# Shaping a minibinder against a carrier domain

The surface this binder covers is a largely helical patch of leucine, isoleucine and aromatic side chains, bordered by acidic and polar groups. It belongs to a carrier domain-containing protein from Pseudomonadota. All structures and binding effects here are computed, and experiments would be needed to confirm them.

Target sequence: MTTLSSPAEANAKLEREVAQLMVSALNLEVAPESIQADSELYGDGLGLDSIDILEIALVVSKQYGIQMKTEGEDNFAIFKSLRSLSAYIAEKRTK

Starting 82-residue minibinder: SLRRRYRERYRERYERPSPLAYEYGMSPEEFYEYLYDSQDLYGDGEITREQRIQNLKKAYGLSDEYDDIVDIQIEIFERMAQ

Here is the predicted structure of the unmutated complex.
């Protein structure tokens, strides 16, 4: 018997995938599972800069088939945390 | 400050290069030095937004189809500079 995954369960799975993608793309010195979903990617969290965000956007666009845009979206908020980025990917992904 | 944040992250990238840094026919050290030093990434106001876009596209070998992603970097940079 198959039941529908909850949105929270599906988001958690995607969050683990995105964490791995970020760690691999940036060669970060942290385990993907150690990245707290609500922690800031900038500053006190992972300390990422805007160049890191560029590289993440490139791999996310290719991996999930997303055409990211500046118009009508607050990309600073989208890339704020693993959770916000993963929620965006879940909404916009084509693959 | 923004300049301090970029300097710290640059050192991390220098010490631990991403796989992408190996794709441009130079050492990762040369690539990051080119990227951070020649691109006015500290925001000192010496180049225009359009020049910054072109410099980033050149550094990463990106065609025009990636202009929106380059714009995202600039959006984040400007917000961090507030």
């Amino acid at each position: 018997m198959t039941t529908l995954s909850s949105p929270a369960e599906a988001n958690a799975k995607l969050e683990r995938e995105v964490a791995q993608l970020m760690v691999s793309a940036l060669n970060l010195e942290v385990a993907p599972e150690s990245i707290q979903a609500d922690s800031e990617l900038y500053g006190d969290g992972l300390g990422l800069d805007s160049i890191d965000i560029l590289e993440i956007a490139l791999v996310v666009s290719k991996q999930y088939g997303i055409q990211m845009k500046t118009e009508g979206e607050d990309n600073f908020a989208i890339f704020k945390s693993l959770r916000s980025l993963s929620a965006y990917i879940a909404e916009k992904r084509t693959k | 400050s923004l300049r301090r944040r970029y300097r710290e992250r640059y050192r991390e990238r220098y010490e631990r290069p991403s796989p992408l840094a190996y794709e441009y026919g130079m050492s990762p050290e040369e690539f990051y030095e080119y990227l951070y030093d020649s691109q006015d990434l500290y925001g000192d106001g010496e180049i225009t937004r359009e020049q910054r876009i072109q410099n980033l596209k050149k550094a990463y070998g990106l065609s025009d189809e990636y202009d929106d992603i380059v714009d995202i970097q600039i959006e984040i940079f400007e917000r961090m500079a507030q």

Binder helix 5 lies across target S50, L54, M68 and F76. Helices 3 and 4 meet target I51 and L54 respectively, while helix 1 faces acidic D49, D52 and E55. Each variant is built on and compared with the baseline, the best design so far.

## Q73N

Problem: What happens when binder Q73, in helix 5, is shortened by one carbon?

Solution: The variant is predicted to bind worse and is dropped. Q73 hydrogen-bonds to target S50 and rests against S50, I51 and L54. Asparagine bonds to the S50 backbone instead and keeps only the L54 packing, which suggests that the shorter amide fits this setting less well.

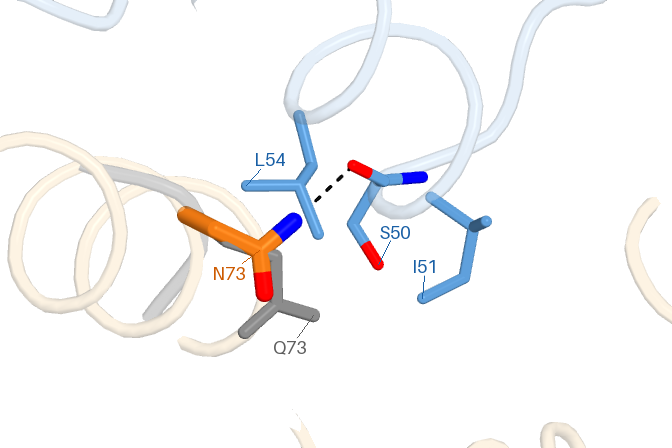
Q73N beside target S50, I51 and L54, with the old side chain gray, the new one orange and target residues blue. The close-ups each come from a single predicted structure, whose polar contacts are dashed; the text goes by what most predictions agree on, which may be fewer bonds.

## R13E

Problem: How does reversing the charge of binder R13, in helix 1, affect binding?

Solution: The substitution is predicted to be advantageous, and R13E joins the baseline. Arginine forms salt bridges with target D52 and E55, whereas glutamate has no lasting contact. The binder shifts, losing some other helix 1 contacts but gaining hydrogen bonds from its Y32 to target E55 and its Q39 to target S50. These helix 3 bonds may outweigh the lost bridges.

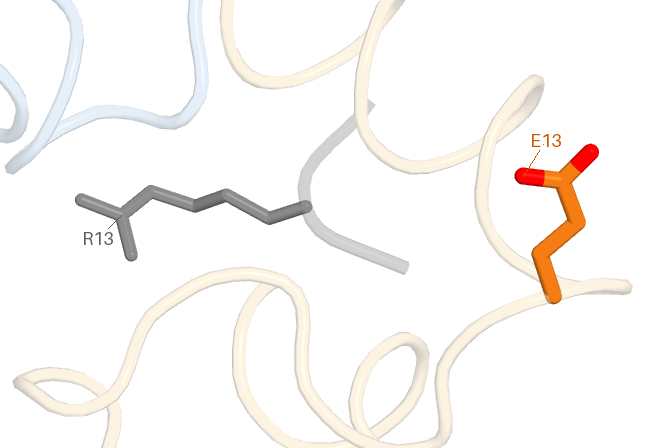
R13E, with the old binder superimposed on the new pose.

## S18Y/D68S/Q73N

Problem: What if Q73N is combined with S18Y in helix 2 and D68S in helix 5?

Solution: This variant is far less likely to bind, by the model, so the baseline stands. Binder position 18 only grazes target E55 either way. S68 trades a salt bridge with target K69 for a hydrogen bond to the M68 backbone, and N73 again loses packing against target S50 and I51. Both losses could contribute.

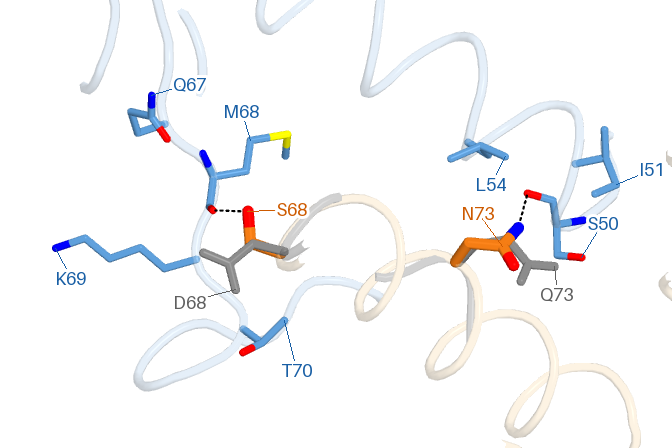
Q73N and D68S near target S50, I51, L54, M68 and K69.

## Q73A

Problem: What follows from trimming binder Q73 to a methyl group?

Solution: Q73A alone is predicted to be very damaging and is not kept. Alanine still touches target L54 but gives up the S50 hydrogen bond and the packing against S50 and I51. In this baseline, apparently, nothing makes up for them.

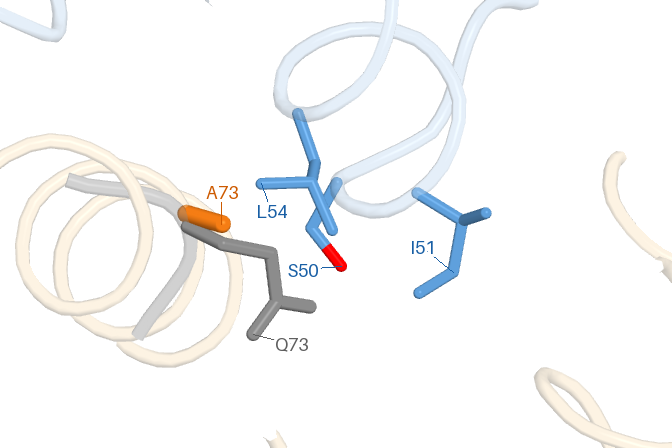
Q73A beside target S50, I51 and L54.

## S27T

Problem: Does adding a methyl group to binder loop residue S27 matter?

Solution: Predicted binding is about the same, and the baseline keeps serine. Neither side chain has a persistent target contact, which probably explains the indifference.

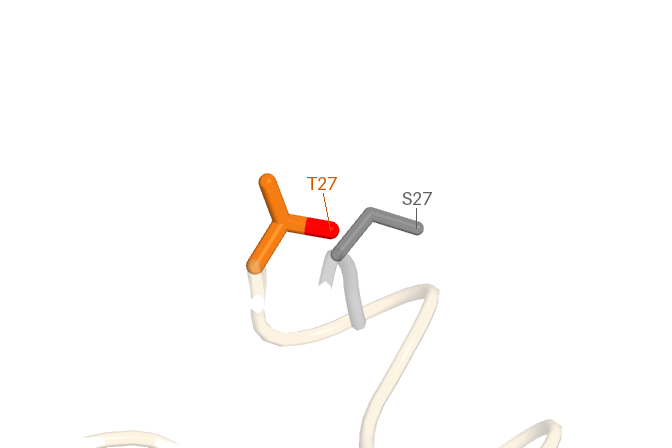
S27T in the binder.

## P19A/G43A/Q73A

Problem: How does Q73A fare alongside alanines at binder positions 19, in helix 2, and 43, in helix 3?

Solution: The trio is predicted to bind better, and all three substitutions enter the baseline. A73 again touches only target L54, which binder L56 now also meets. Positions 19 and 43 have no stable target contact before or after.

Alanine generally suits helices better than proline or glycine does, so a change in the binder's own structure may offset the loss of glutamine. The contacts do not fully explain the reversal, and the roles of P19A and G43A cannot be separated.

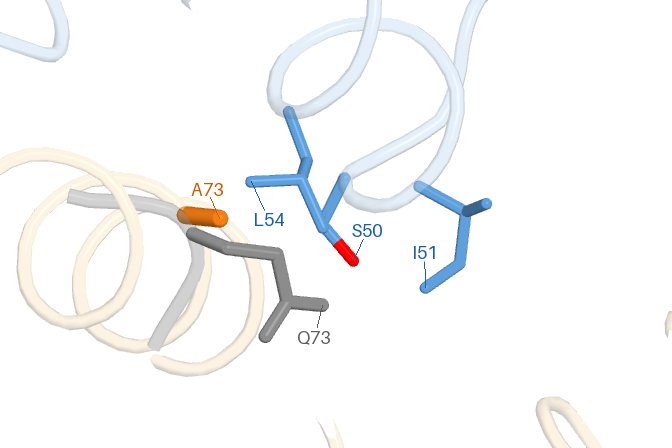
Q73A in the combined variant, with target S50, I51 and L54.

## Y36Q

Problem: What does replacing the ring of binder Y36, in helix 3, with an amide do?

Solution: The variant is predicted to bind far worse, so tyrosine stays. Y36 hydrogen-bonds to target D49 and lies against D49 and I51, while glutamine only brushes I51. The bond from binder Y32 to target E55 also disappears. Tyrosine seems to suit this boundary by offering a hydroxyl to the acid and a ring to the hydrophobic neighbor.

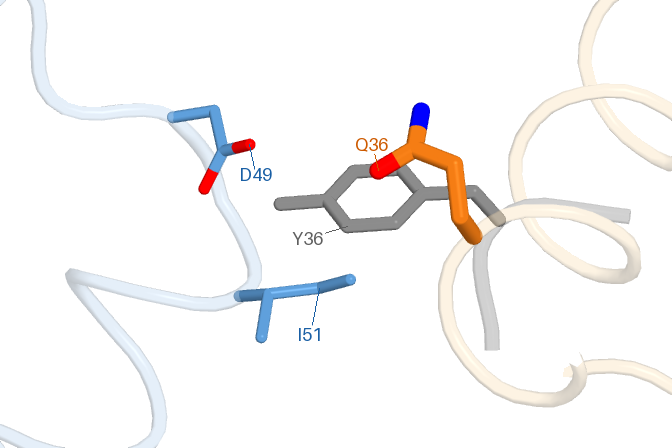
Y36Q beside target D49 and I51.

## Y36I

Problem: And if binder position 36 is hydrophobic isoleucine?

Solution: By the model, binding becomes less likely, and the baseline is unchanged. Isoleucine scarcely reaches target I51 and loses D49. The pose shifts, and binder Y32 again loses its bond to target E55. Hydrophobicity alone appears unable to replace tyrosine's reach and hydrogen bond.

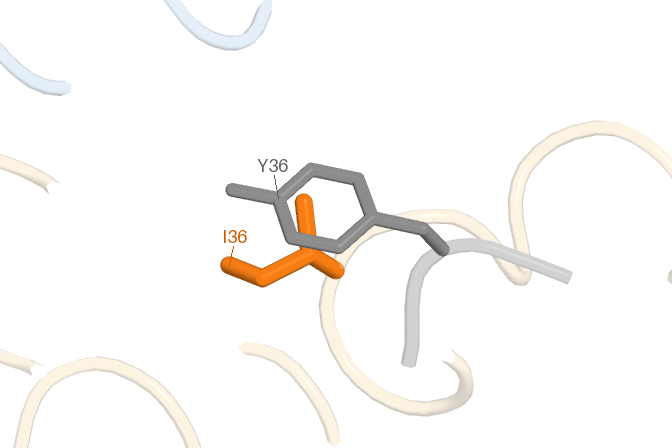
Y36I, with the old binder superimposed on the new pose.

## D68P/I72W/I76E

Problem: How does helix 5 respond to a proline, a tryptophan and a glutamate together?

Solution: The combination is predicted to be severely damaging and is discarded. In the baseline, D68 pairs with target K69, I72 meets target M68, T70 and N75, and I76 nestles among target Y42, S50, I53, F76 and F79. The variant cannot be placed reliably, so its contacts are unknown. Backbone strain from proline, crowding by tryptophan and a charge in a hydrophobic pocket are all possible causes.

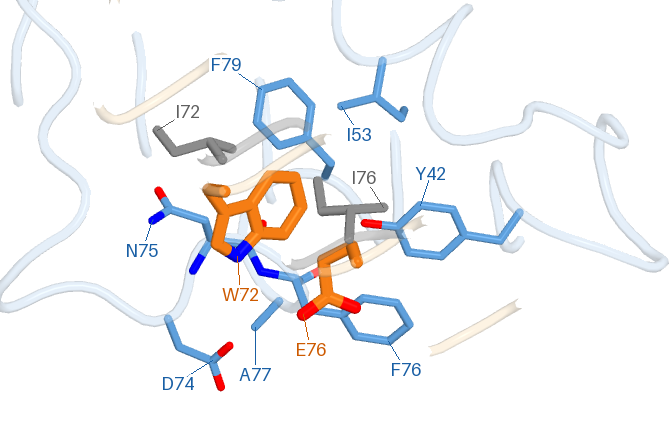
I72W and I76E, overlaid on the earlier pose, near target Y42, I53, N75, F76 and F79.

## A21I

Problem: What comes of enlarging binder A21 in helix 2?

Solution: The substitution is predicted to be tolerated, without clear benefit, and is not adopted. Neither residue steadily engages the target, and a new contact between binder R9 and target N27 seems to matter little.

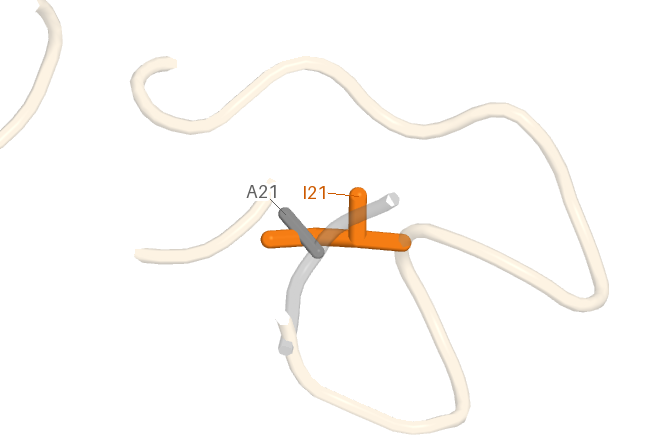
A21I in the binder.

## L2A

Problem: What about shrinking binder L2 at the start of helix 1?

Solution: The variant is about as likely to bind, by the model, and leucine remains. Neither residue holds a target contact, so there is probably little to lose.

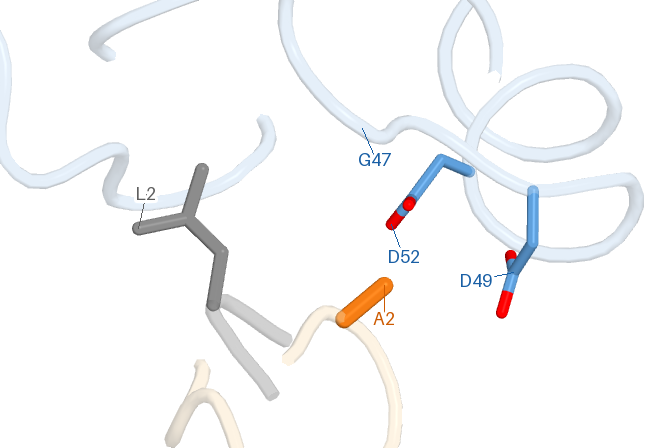
L2A near target G47, D49 and D52, with the old binder superimposed on the new pose.

## Q54E

Problem: Does a negative charge at binder Q54, in helix 4, change anything?

Solution: Predicted binding is essentially unchanged, and Q54 stays. Both amide and acid lack a regular partner on the target, presumably leaving the charge with little influence.

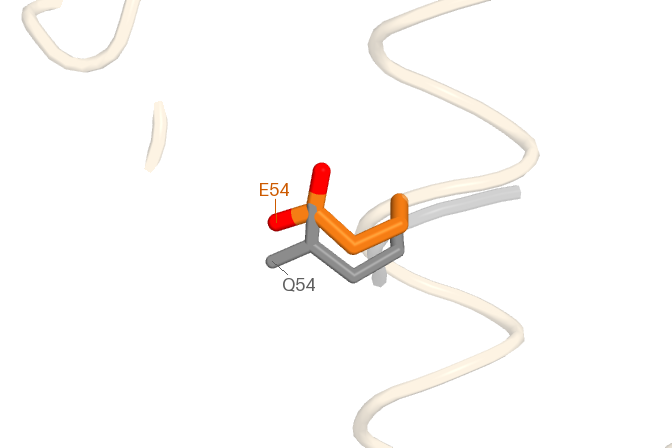
Q54E in the binder.

## L35K/L62F/D68E

Problem: What results from L35K in helix 3, L62F in a loop and D68E in helix 5?

Solution: This variant is predicted to bind much worse and is set aside. Where L35 grazes target I51, K35 bonds to the target A25 backbone and forms a salt bridge with E55. F62 extends the loop's contact from target L58 to S61 and K62. E68 still bonds to target T70 but loses the K69 bridge.

The binder also shifts, breaking the bonds from its Y32 and Y36 to target E55 and D49. The new contacts may be worth less than those displaced, though no single substitution can be blamed.

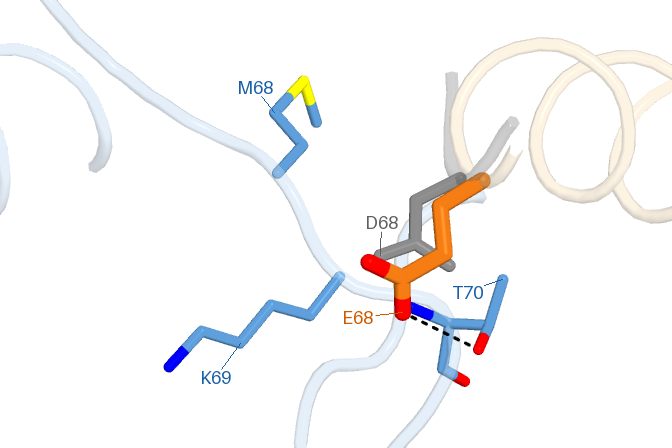
D68E beside target M68, K69 and T70.

## I76F

Problem: How does an aromatic ring fare in place of binder I76 in helix 5?

Solution: It is predicted to be tolerated, binding about equally well, and the baseline keeps isoleucine. The ring retains target Y42, I53, F76 and F79 but loses S50. Binder R79 and M80 also lose contacts with target D74 and D49, respectively. The pocket seems to accept either hydrophobic shape without rewarding extra bulk.

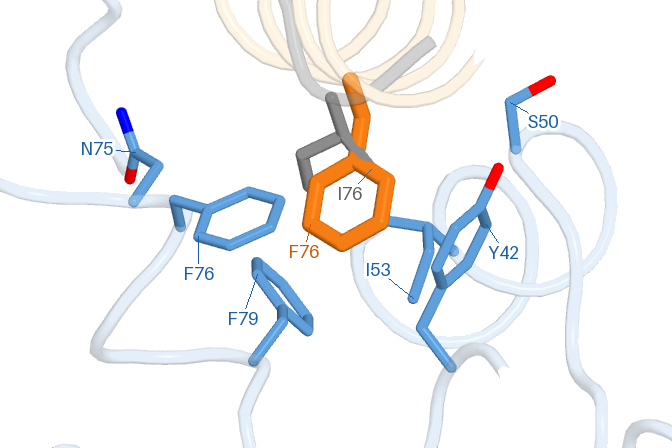
I76F among target Y42, S50, I53, N75, F76 and F79.

## R9N/Q39N/I72Q

Problem: What is the effect of R9N in helix 1, Q39N in helix 3 and I72Q in helix 5?

Solution: The model makes binding far less likely, so none is retained. Binder position 9 has no sustained contact either way, and N39 preserves the bond to target S50. Q72 keeps target M68 and N75, exchanges T70 for F79 and hydrogen-bonds to N75 as the pose shifts. Placing an amide beside hydrophobic side chains may be costly, but the contacts leave the large decline unexplained.

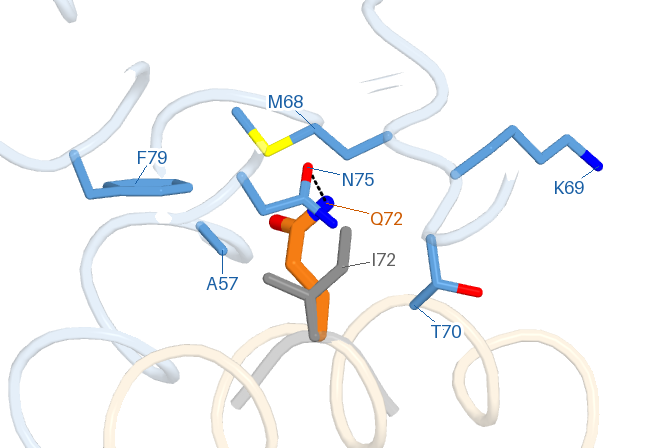
I72Q near target M68, T70, N75 and F79.

## E13N/Q39S/M80L

Problem: What do E13N in helix 1, Q39S in helix 3 and M80L in helix 5 do together?

Solution: They are predicted to be damaging, and the baseline holds. N13 just brushes target D52, while L80 keeps methionine's contacts with target Y42, D49 and F76. S39 loses the bond to target S50 and only skims I51, and binder Y32 loses target E55. These missing helix 3 bonds plausibly outweigh the contacts regained by binder R9 and R16.

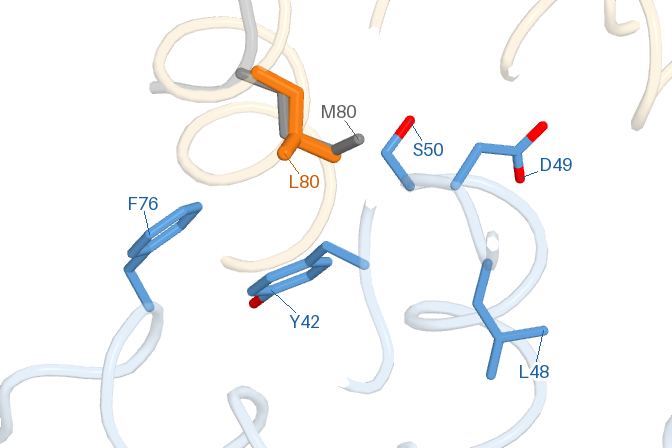
M80L beside target Y42, L48, D49, S50 and F76.

## R13E/P19A/G43A/Q73A

The best design overall carries these four substitutions and is predicted to bind far better than the start, with a confidently modelled interface.

Final sequence: SLRRRYRERYREEYERPSALAYEYGMSPEEFYEYLYDSQDLYADGEITREQRIQNLKKAYGLSDEYDDIVDIAIEIFERMAQ

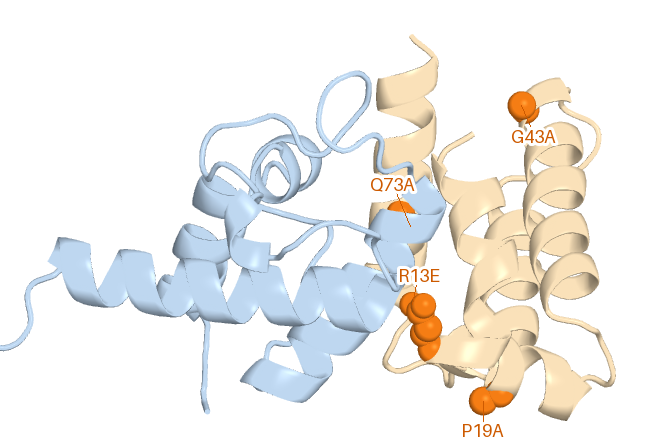
The final complex, with the target pale blue, the binder pale orange and the R13E/P19A/G43A/Q73A side chains as orange spheres.

## What this target wants

The predictions favor a hydrophobic center. Binder position 76 takes isoleucine or phenylalanine against target Y42, I53, F76 and F79, flanked by binder I72 and M80. Binder L56, Y60, L62, Y66 and I69 together cover target L54 and L58, although none is tested alone.

Around this center, they favor polar groups with enough reach. The clearest case is binder Y36, spanning target D49 and I51. Evidence is less direct for the bonds from binder Y32 to target E55 and binder Q39 to target S50, and for the bridge from binder D68 to target K69. Glutamate is preferred to arginine at binder position 13, even at the cost of salt bridges.

The predictions argue against glutamine or isoleucine at binder position 36, and against shortening Q73 on its own: alanine there is favored only in company with P19A/G43A. Polar or charged replacements at binder positions 72 and 76 also look risky, though they appear only in combinations. The substitutions tried at the noncontacting binder positions 2, 21, 27 and 54 offer no predicted gain.